# Nanobody replacements against a bacterial DUF4177 domain-containing protein

The target was a DUF4177 domain-containing protein from bacteria.

Target sequence: MRYKVVELSIVTDDNIEEVLNTWTPRGWTFESLHFAMGTGSKRPSMAFLFFVRSRDDTSEAGELLGEEGEL

Starting nanobody, numbered sequentially and used as the first template: QVQLQESGGGLVQAGGSLRLSCAASGRSVSGLVMGWFRQAPGKEREFVAAVRWLSGRTYNADSVKGRFTISRDNAKNTVSLQMNSLKPEDTAVYYCAAFDTDPEEDDNEVYWGQGTQVTVSS

Structure prediction before any mutation:
């Protein structure tokens, strides 16, 4: 399982959408979004976006055309 | 490869305190963010707290602000989570994590520990 973790230093709906639209077309599946407070901050100062992609199964998965899409 | 070993979980009464530790081995963690996530049964994994190794900058979820403190020990490649004023809502499996957020990397590994159970009784 491969991960990509993207840190956003300016947390807005537009910035979150931009990250999602950058990486999902490249084969990354969005897994989770986590908001964080920096020390001394009164509001969320950043977010972590986690994406996943299959490591070894993807290169051979195209020949297994009977599989359900959950894989 | 980074291997993460958690310790310090257990059963504690509400209002009590507990300290979790996570030791990293295998390679240098100097470029990584290290921290803690938690997951209660039937719920999604939730960010708790993290420290950026080189700068020492810390982050926490709003739900634990003021109660949990993350710290690091550079010499031992260890992060610790001091959990005070514990509530039953804090009950979960706590996972140590280490990851890179470098935007120039096409992909990264996220390293996960095996998890340690924290149970807060009322």
């Amino acid at each position: 399982m491969r991960y990509k973790v993207v840190e956003l230093s300016i947390v807005t709906d537009d910035n979150i959408e931009e990250v999602l639209n950058t990486w999902t077309p490249r084969g990354w599946t969005f897994e989770s979004l986590h908001f964080a407070m920096g020390t001394g901050s009164k509001r969320p100062s950043m977010a972590f976006l986690f994406f996943v992609r299959s490591r070894d199964d993807t290169s051979e998965a195209g020949e297994l055309l009977g599989e359900e899409g959950e894989l | 490869q980074v291997q993460l070993q958690e310790s310090g979980g257990g059963l504690v009464q509400a209002g009590g305190s507990l300290r979790l530790s996570c030791a990293a081995s295998g390679r240098s963690v100097s470029g990584l963010v290290m921290g803690w996530f938690r997951q209660a049964p039937g719920k999604e994994r939730e960010f708790v707290a993290a420290v950026r190794w080189l700068s020492g900058r810390t982050y926490n979820a709003d739900s634990v602000k003021g109660r949990f403190t993350i710290s690091r020990d550079n010499a031992k490649n260890t992060v610790s989570l001091q959990m005070n004023s514990l509530k039953p809502e804090d009950t979960a499996v706590y996972y140590c994590a280490a990851f890179d957020t470098d935007p120039e990397e096409d992909d990264n590994e996220v390293y996960w520990g095996q998890g340690t159970q924290v149970t807060v009784s009322s």

All structures and binding effects here are computed predictions, not measurements.

## 1. Positions 100 and 110

Changing aspartate 100 to histidine and valine 110 to isoleucine, both in CDR3, lowered computed binding. Val110 had rested against the target's Tyr3 and Phe50, while Asp100 only grazed target Val5. The variant could not be placed reliably, leaving the cause unclear.

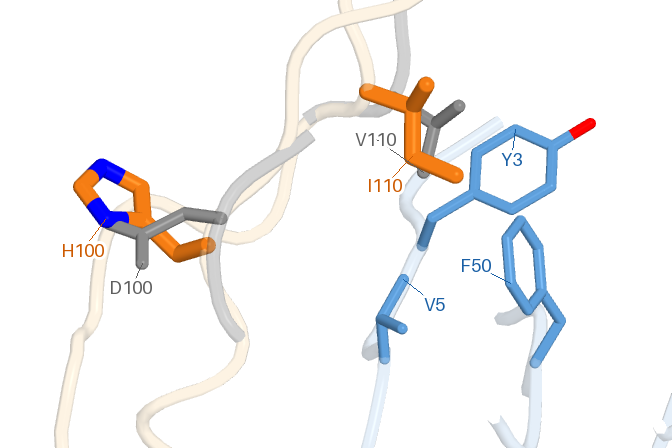
Valine 110 to isoleucine and aspartate 100 to histidine near target Tyr3, Val5 and Phe50, with old side chains gray, new ones orange and target residues blue. Throughout, dashed lines are the polar contacts of just the one model drawn; only those that persist from model to model count as bonds in the text.

## 2. Position 58

With threonine 58 to proline in CDR2, the nanobody was predicted to bind much more tightly. Both residues only brushed the target's Met37, Gly38 and Thr39, although binder Asn108 gained contact with target Lys4. The contacts explain little, but proline may have stiffened the backbone in a useful shape. This design became the template.

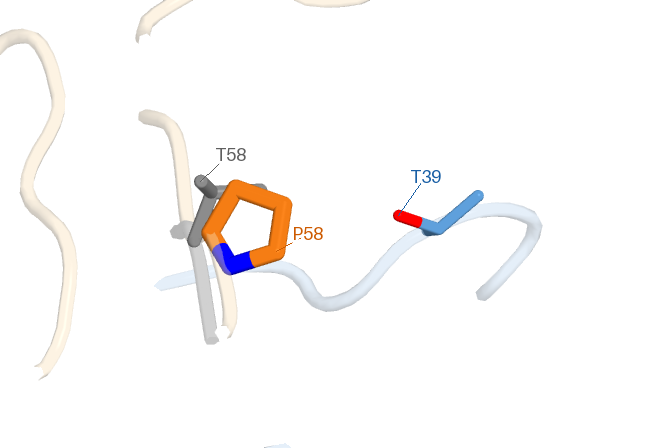
Threonine 58 to proline beside target Thr39.

## 3. Positions 58 and 100

Proline 58 to glycine, with aspartate 100 to lysine, made the modelled interaction much weaker. Gly58 kept only a faint contact with target Met37, and Lys100 remained peripheral. Elsewhere, binder Phe47 reached target Phe48, while binder Asn108 stopped packing against target Val5. Glycine's flexibility could have contributed, as could the charge reversal.

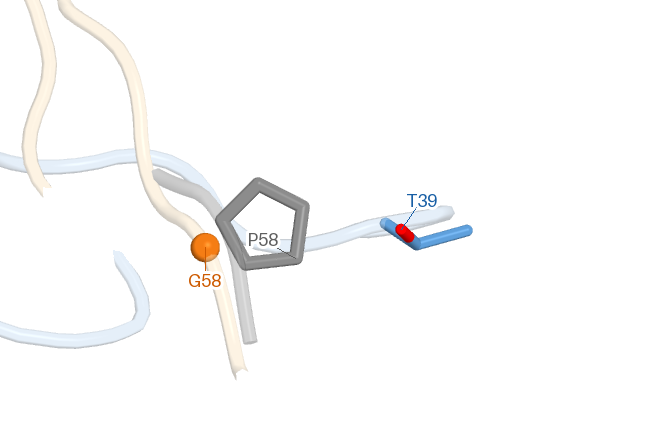
Proline 58 to glycine beside target Thr39.

## 4. Positions 53 and 108

Computed binding fell sharply with tryptophan 53 to methionine in CDR2 and asparagine 108 to aspartate in CDR3. Neither residue at 53 touched the target consistently. Asp108 kept the hydrogen bonds to the backbone of target Tyr3 and Val5, but traded packing against Lys4 and Val5 for a salt bridge to Lys4. Binder Asp62 also lost contact with target Met37. A new charge pair was evidently not enough.

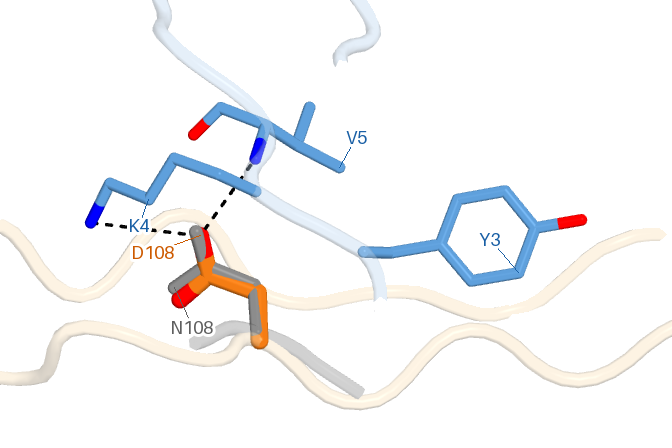
Asparagine 108 to aspartate beside target Tyr3, Lys4 and Val5.

## 5. Positions 52 and 108

The modelled interface deteriorated badly after arginine 52 to tyrosine in CDR2 and asparagine 108 to tryptophan. No dependable binding arrangement emerged. Tyrosine could not reproduce Arg52's salt bridge with target Glu7, and tryptophan was perhaps too bulky where Asn108 had lain along the target's strand.

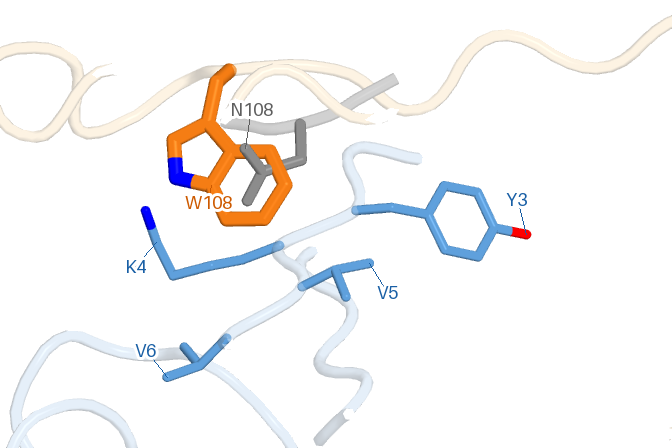
Asparagine 108 to tryptophan beside target Tyr3, Lys4, Val5 and Val6.

## 6. Position 101

Threonine 101 to valine in CDR3 was predicted to weaken binding. The similarly shaped valine still sat against the target's Val5, Glu7 and Phe48, but lacked the hydroxyl that had hydrogen-bonded to Glu7. This lone replacement suggested that the bond mattered.

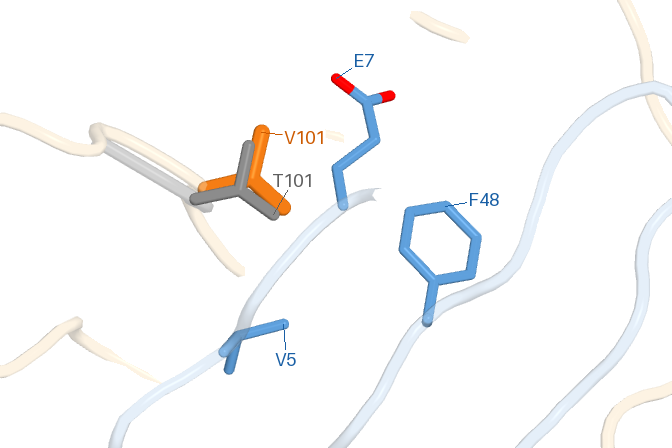
Threonine 101 to valine among target Val5, Glu7 and Phe48.

## 7. Position 107

Changing aspartate 107 to methionine in CDR3 greatly reduced computed binding. Asp107 had formed a salt bridge with target Arg2 and leaned on Trp28, whereas neutral methionine merely lay against Arg2. The binder's Phe47 and Trp112 also lost hydrogen bonds to the target's His34 and Tyr3, respectively. The negative charge probably helped anchor the loop.

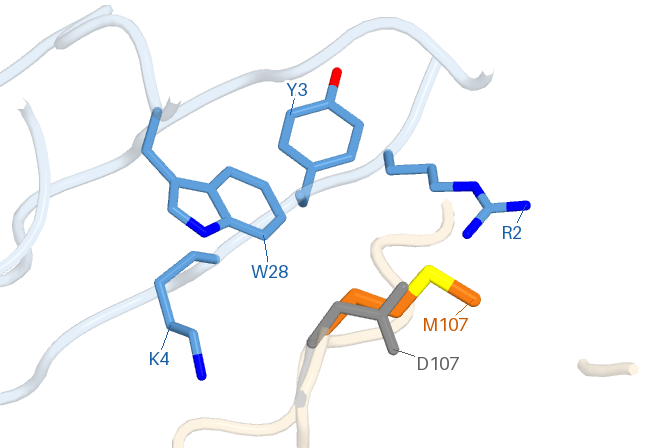
Aspartate 107 to methionine near target Arg2, Tyr3, Lys4 and Trp28.

## 8. Positions 52 and 108

A design combining arginine 52 to proline with asparagine 108 to tryptophan was predicted to bind far more weakly. Its position on the target was uncertain. As in design 5, it removed the charge facing target Glu7 and put a large ring at 108, so the effects could not be separated.

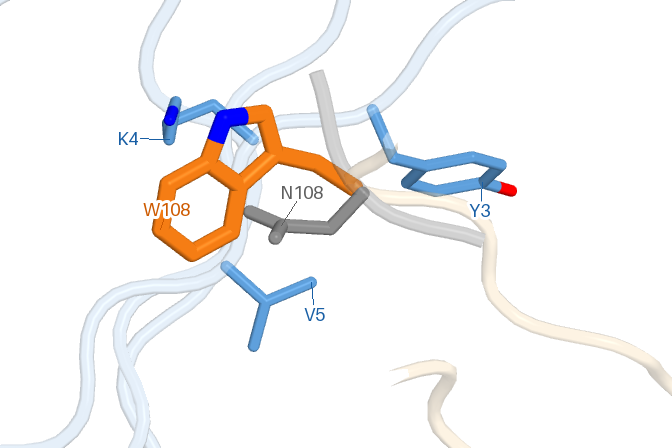
Asparagine 108 to tryptophan, overlaid on the template's pose, near target Tyr3, Lys4 and Val5.

## 9. Positions 52 and 101

With arginine 52 to glycine and threonine 101 to aspartate, the modelled interaction became much weaker. The complex could not be modelled with confidence. Both original residues had engaged target Glu7, and removing a positive partner while adding a negative neighbor plausibly turned attraction into repulsion.

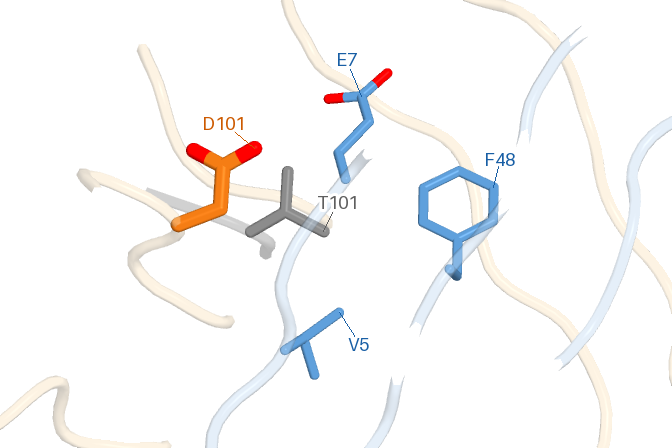
Threonine 101 to aspartate near target Val5, Glu7 and Phe48.

## 10. Positions 105 and 106

Computed binding went up with glutamate 105 to lysine and aspartate 106 to glutamate in CDR3. Position 105 kept its backbone hydrogen bond to target Lys4, an interaction that needs no particular side chain. Asp106 had only skimmed target Arg2, Lys4 and Trp28, whereas Glu106 made its own backbone hydrogen bond to Lys4. That bond may have helped, as may reduced repulsion within this acidic loop. The pair joined the template.

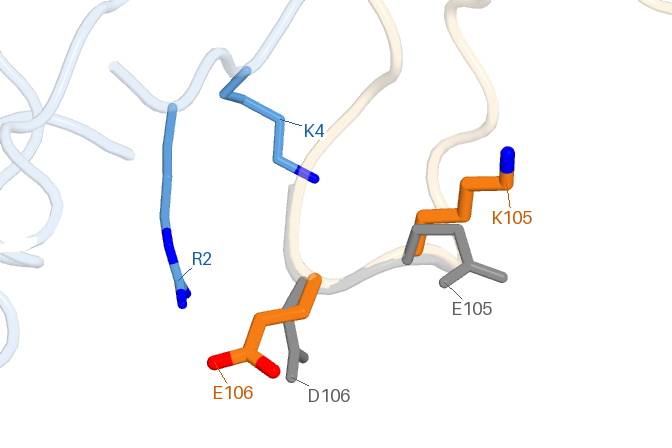
Aspartate 106 to glutamate and glutamate 105 to lysine near target Arg2 and Lys4.

## 11. Positions 33 and 107

Valine 33 to isoleucine in CDR1, together with aspartate 107 to glutamate, improved the modelled interface. The larger Ile33 settled against target Phe48, which valine had scarcely reached. Glu107 preserved the salt bridge to target Arg2 and the contact with Trp28. Binder Asn108 gained a hydrogen bond to target Lys4 as binder Glu106 lost its own. Fuller hydrophobic packing with the charge pair intact was a plausible explanation, and both replacements were carried forward.

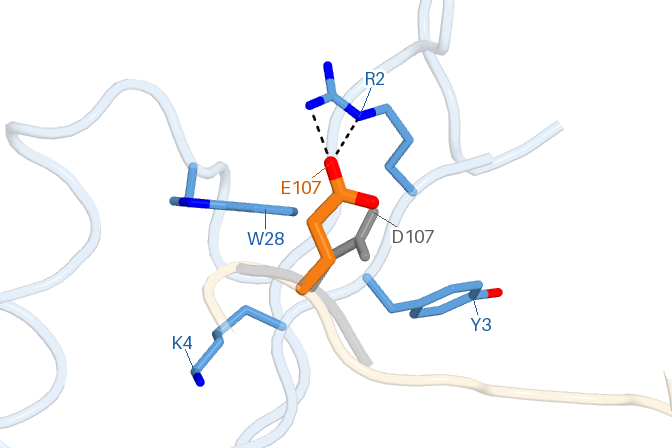
Aspartate 107 to glutamate near target Arg2, Tyr3, Lys4 and Trp28.

## 12. Positions 106 and 108

Returning glutamate 106 to aspartate while changing asparagine 108 to valine sent computed binding steeply down. No trustworthy placement was found. Glu106 had been marginal, but Asn108 had hydrogen-bonded along the target's Tyr3, Lys4 and Val5. Valine has no polar side-chain group, making it the likelier, though unproven, cause.

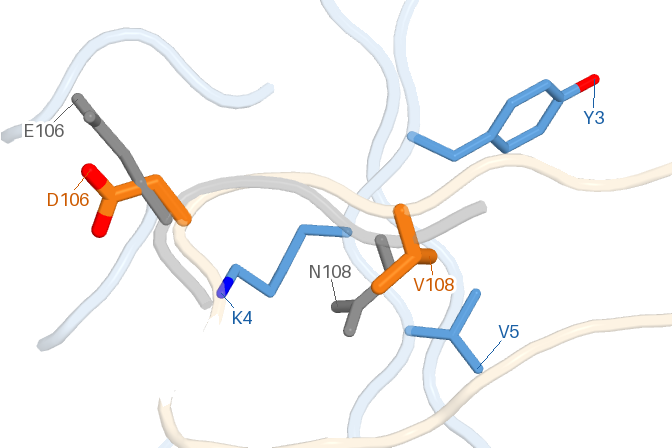
Asparagine 108 to valine and glutamate 106 to aspartate near target Tyr3, Lys4 and Val5.

## 13. Positions 33 and 99

The nanobody was predicted to bind much more weakly with isoleucine 33 to valine and, in CDR3, phenylalanine 99 to asparagine. Its docking became uncertain. Ile33 had touched target Phe48, and Phe99 had covered target Val5, Phe48 and Phe50. Both replacements withdrew nonpolar surface from that patch, although earlier templates had accommodated Val33.

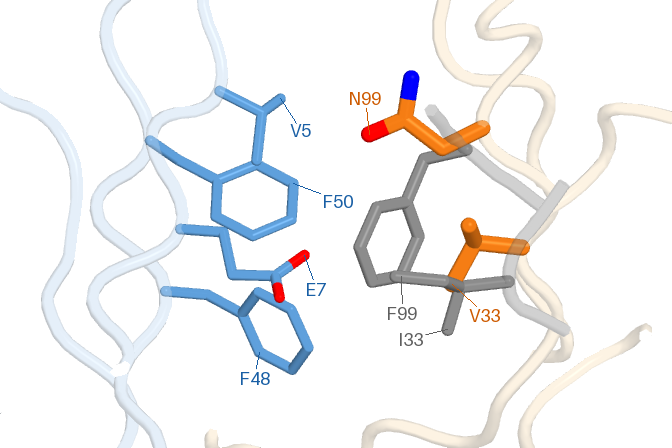
Phenylalanine 99 to asparagine and isoleucine 33 to valine, overlaid on the template's pose, near target Val5, Glu7, Phe48 and Phe50.

## 14. Position 99

Phenylalanine 99 to tyrosine weakened the modelled interaction. The ring still met the target's Val5, Phe48 and Phe50, and binder Arg45 even gained a salt bridge to target Glu31. The contacts did not explain the decline, but a hydroxyl may have been costly in such nonpolar surroundings.

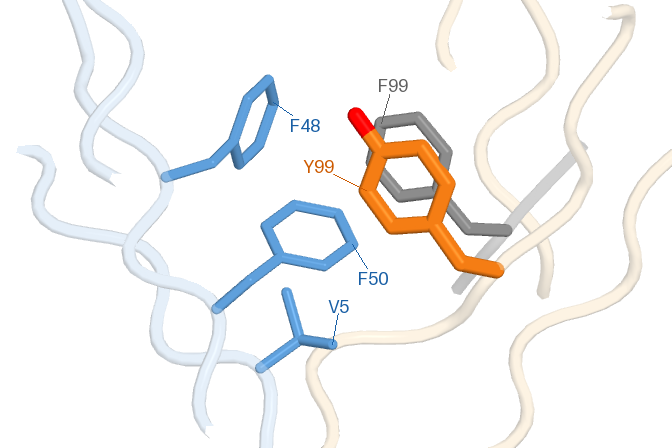
Phenylalanine 99 to tyrosine among target Val5, Phe48 and Phe50.

## 15. Positions 59 and 101

Computed binding went down with tyrosine 59 to histidine in CDR2 and threonine 101 to alanine. His59 retained the target's Ala36 and Met46 but no longer reached Gly38. Ala101 touched only target Val5, giving up Phe48 and the hydrogen bond to Glu7. Binder Asn108 also exchanged its hydrogen bond to target Lys4 for simple packing. Either smaller side chain could have been responsible.

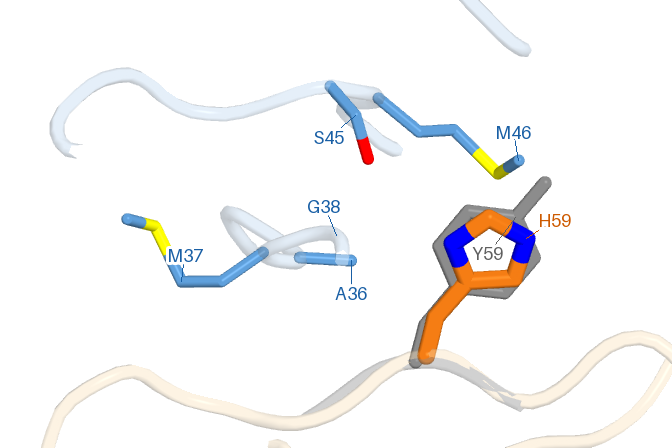
Tyrosine 59 to histidine near target Ala36, Met37, Gly38, Ser45 and Met46.

## 16. Position 99

After phenylalanine 99 to aspartate, the modelled interface deteriorated severely. No convincing complex was obtained. A short, charged side chain was presumably ill suited to replace the ring against target Val5, Phe48 and Phe50, consistent with the other polar residues tried here.

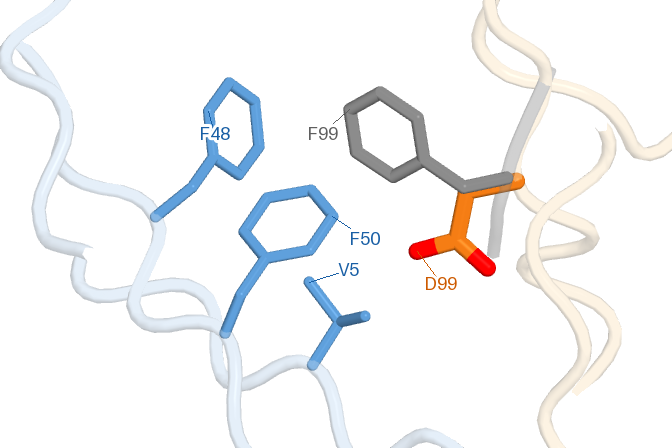
Phenylalanine 99 to aspartate, overlaid on the template's pose, near target Val5, Phe48 and Phe50.

## The resulting nanobody

Design 11 was the best overall, predicted to bind much more tightly than the start, with a confidently modelled interface. It carried Ile33, Pro58, Lys105, Glu106 and Glu107.

Final sequence: QVQLQESGGGLVQAGGSLRLSCAASGRSVSGLIMGWFRQAPGKEREFVAAVRWLSGRPYNADSVKGRFTISRDNAKNTVSLQMNSLKPEDTAVYYCAAFDTDPEKEENEVYWGQGTQVTVSS

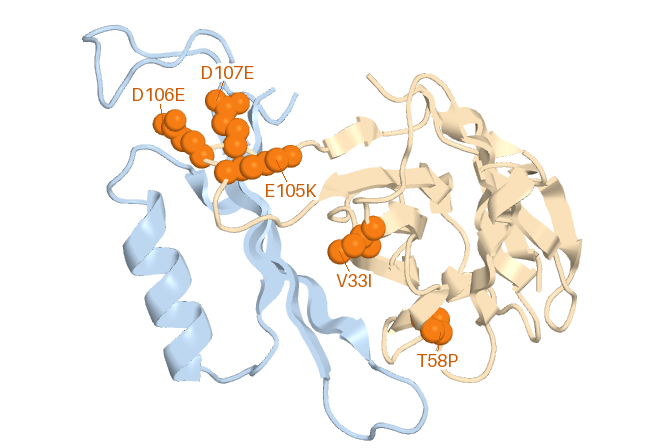
The final complex, with the target pale blue, the binder pale orange and side chains differing from the start as orange spheres.

## What the predictions favored

The predictions favored nonpolar cover for the target's Val5, Phe48 and Phe50, supplied by binder Phe99 with Ile33 alongside. The binder's Phe37, Phe47, Tyr59 and Val110 extended this packing, and Pro58 was preferred despite little direct contact.

Around that center, they favored matched polar partners: an acidic residue at binder position 107 for target Arg2, binder Thr101's hydroxyl for target Glu7, and binder Asn108 along target Tyr3 to Val5. Binder Arg52 also paired with Glu7, although neither it nor Asn108 was ever replaced alone.

The changes to avoid, on these predictions, were adding polarity at 99, removing the charge at 107 and losing the hydroxyl at 101. Every design that replaced Arg52 or Asn108 was also predicted to bind far more weakly.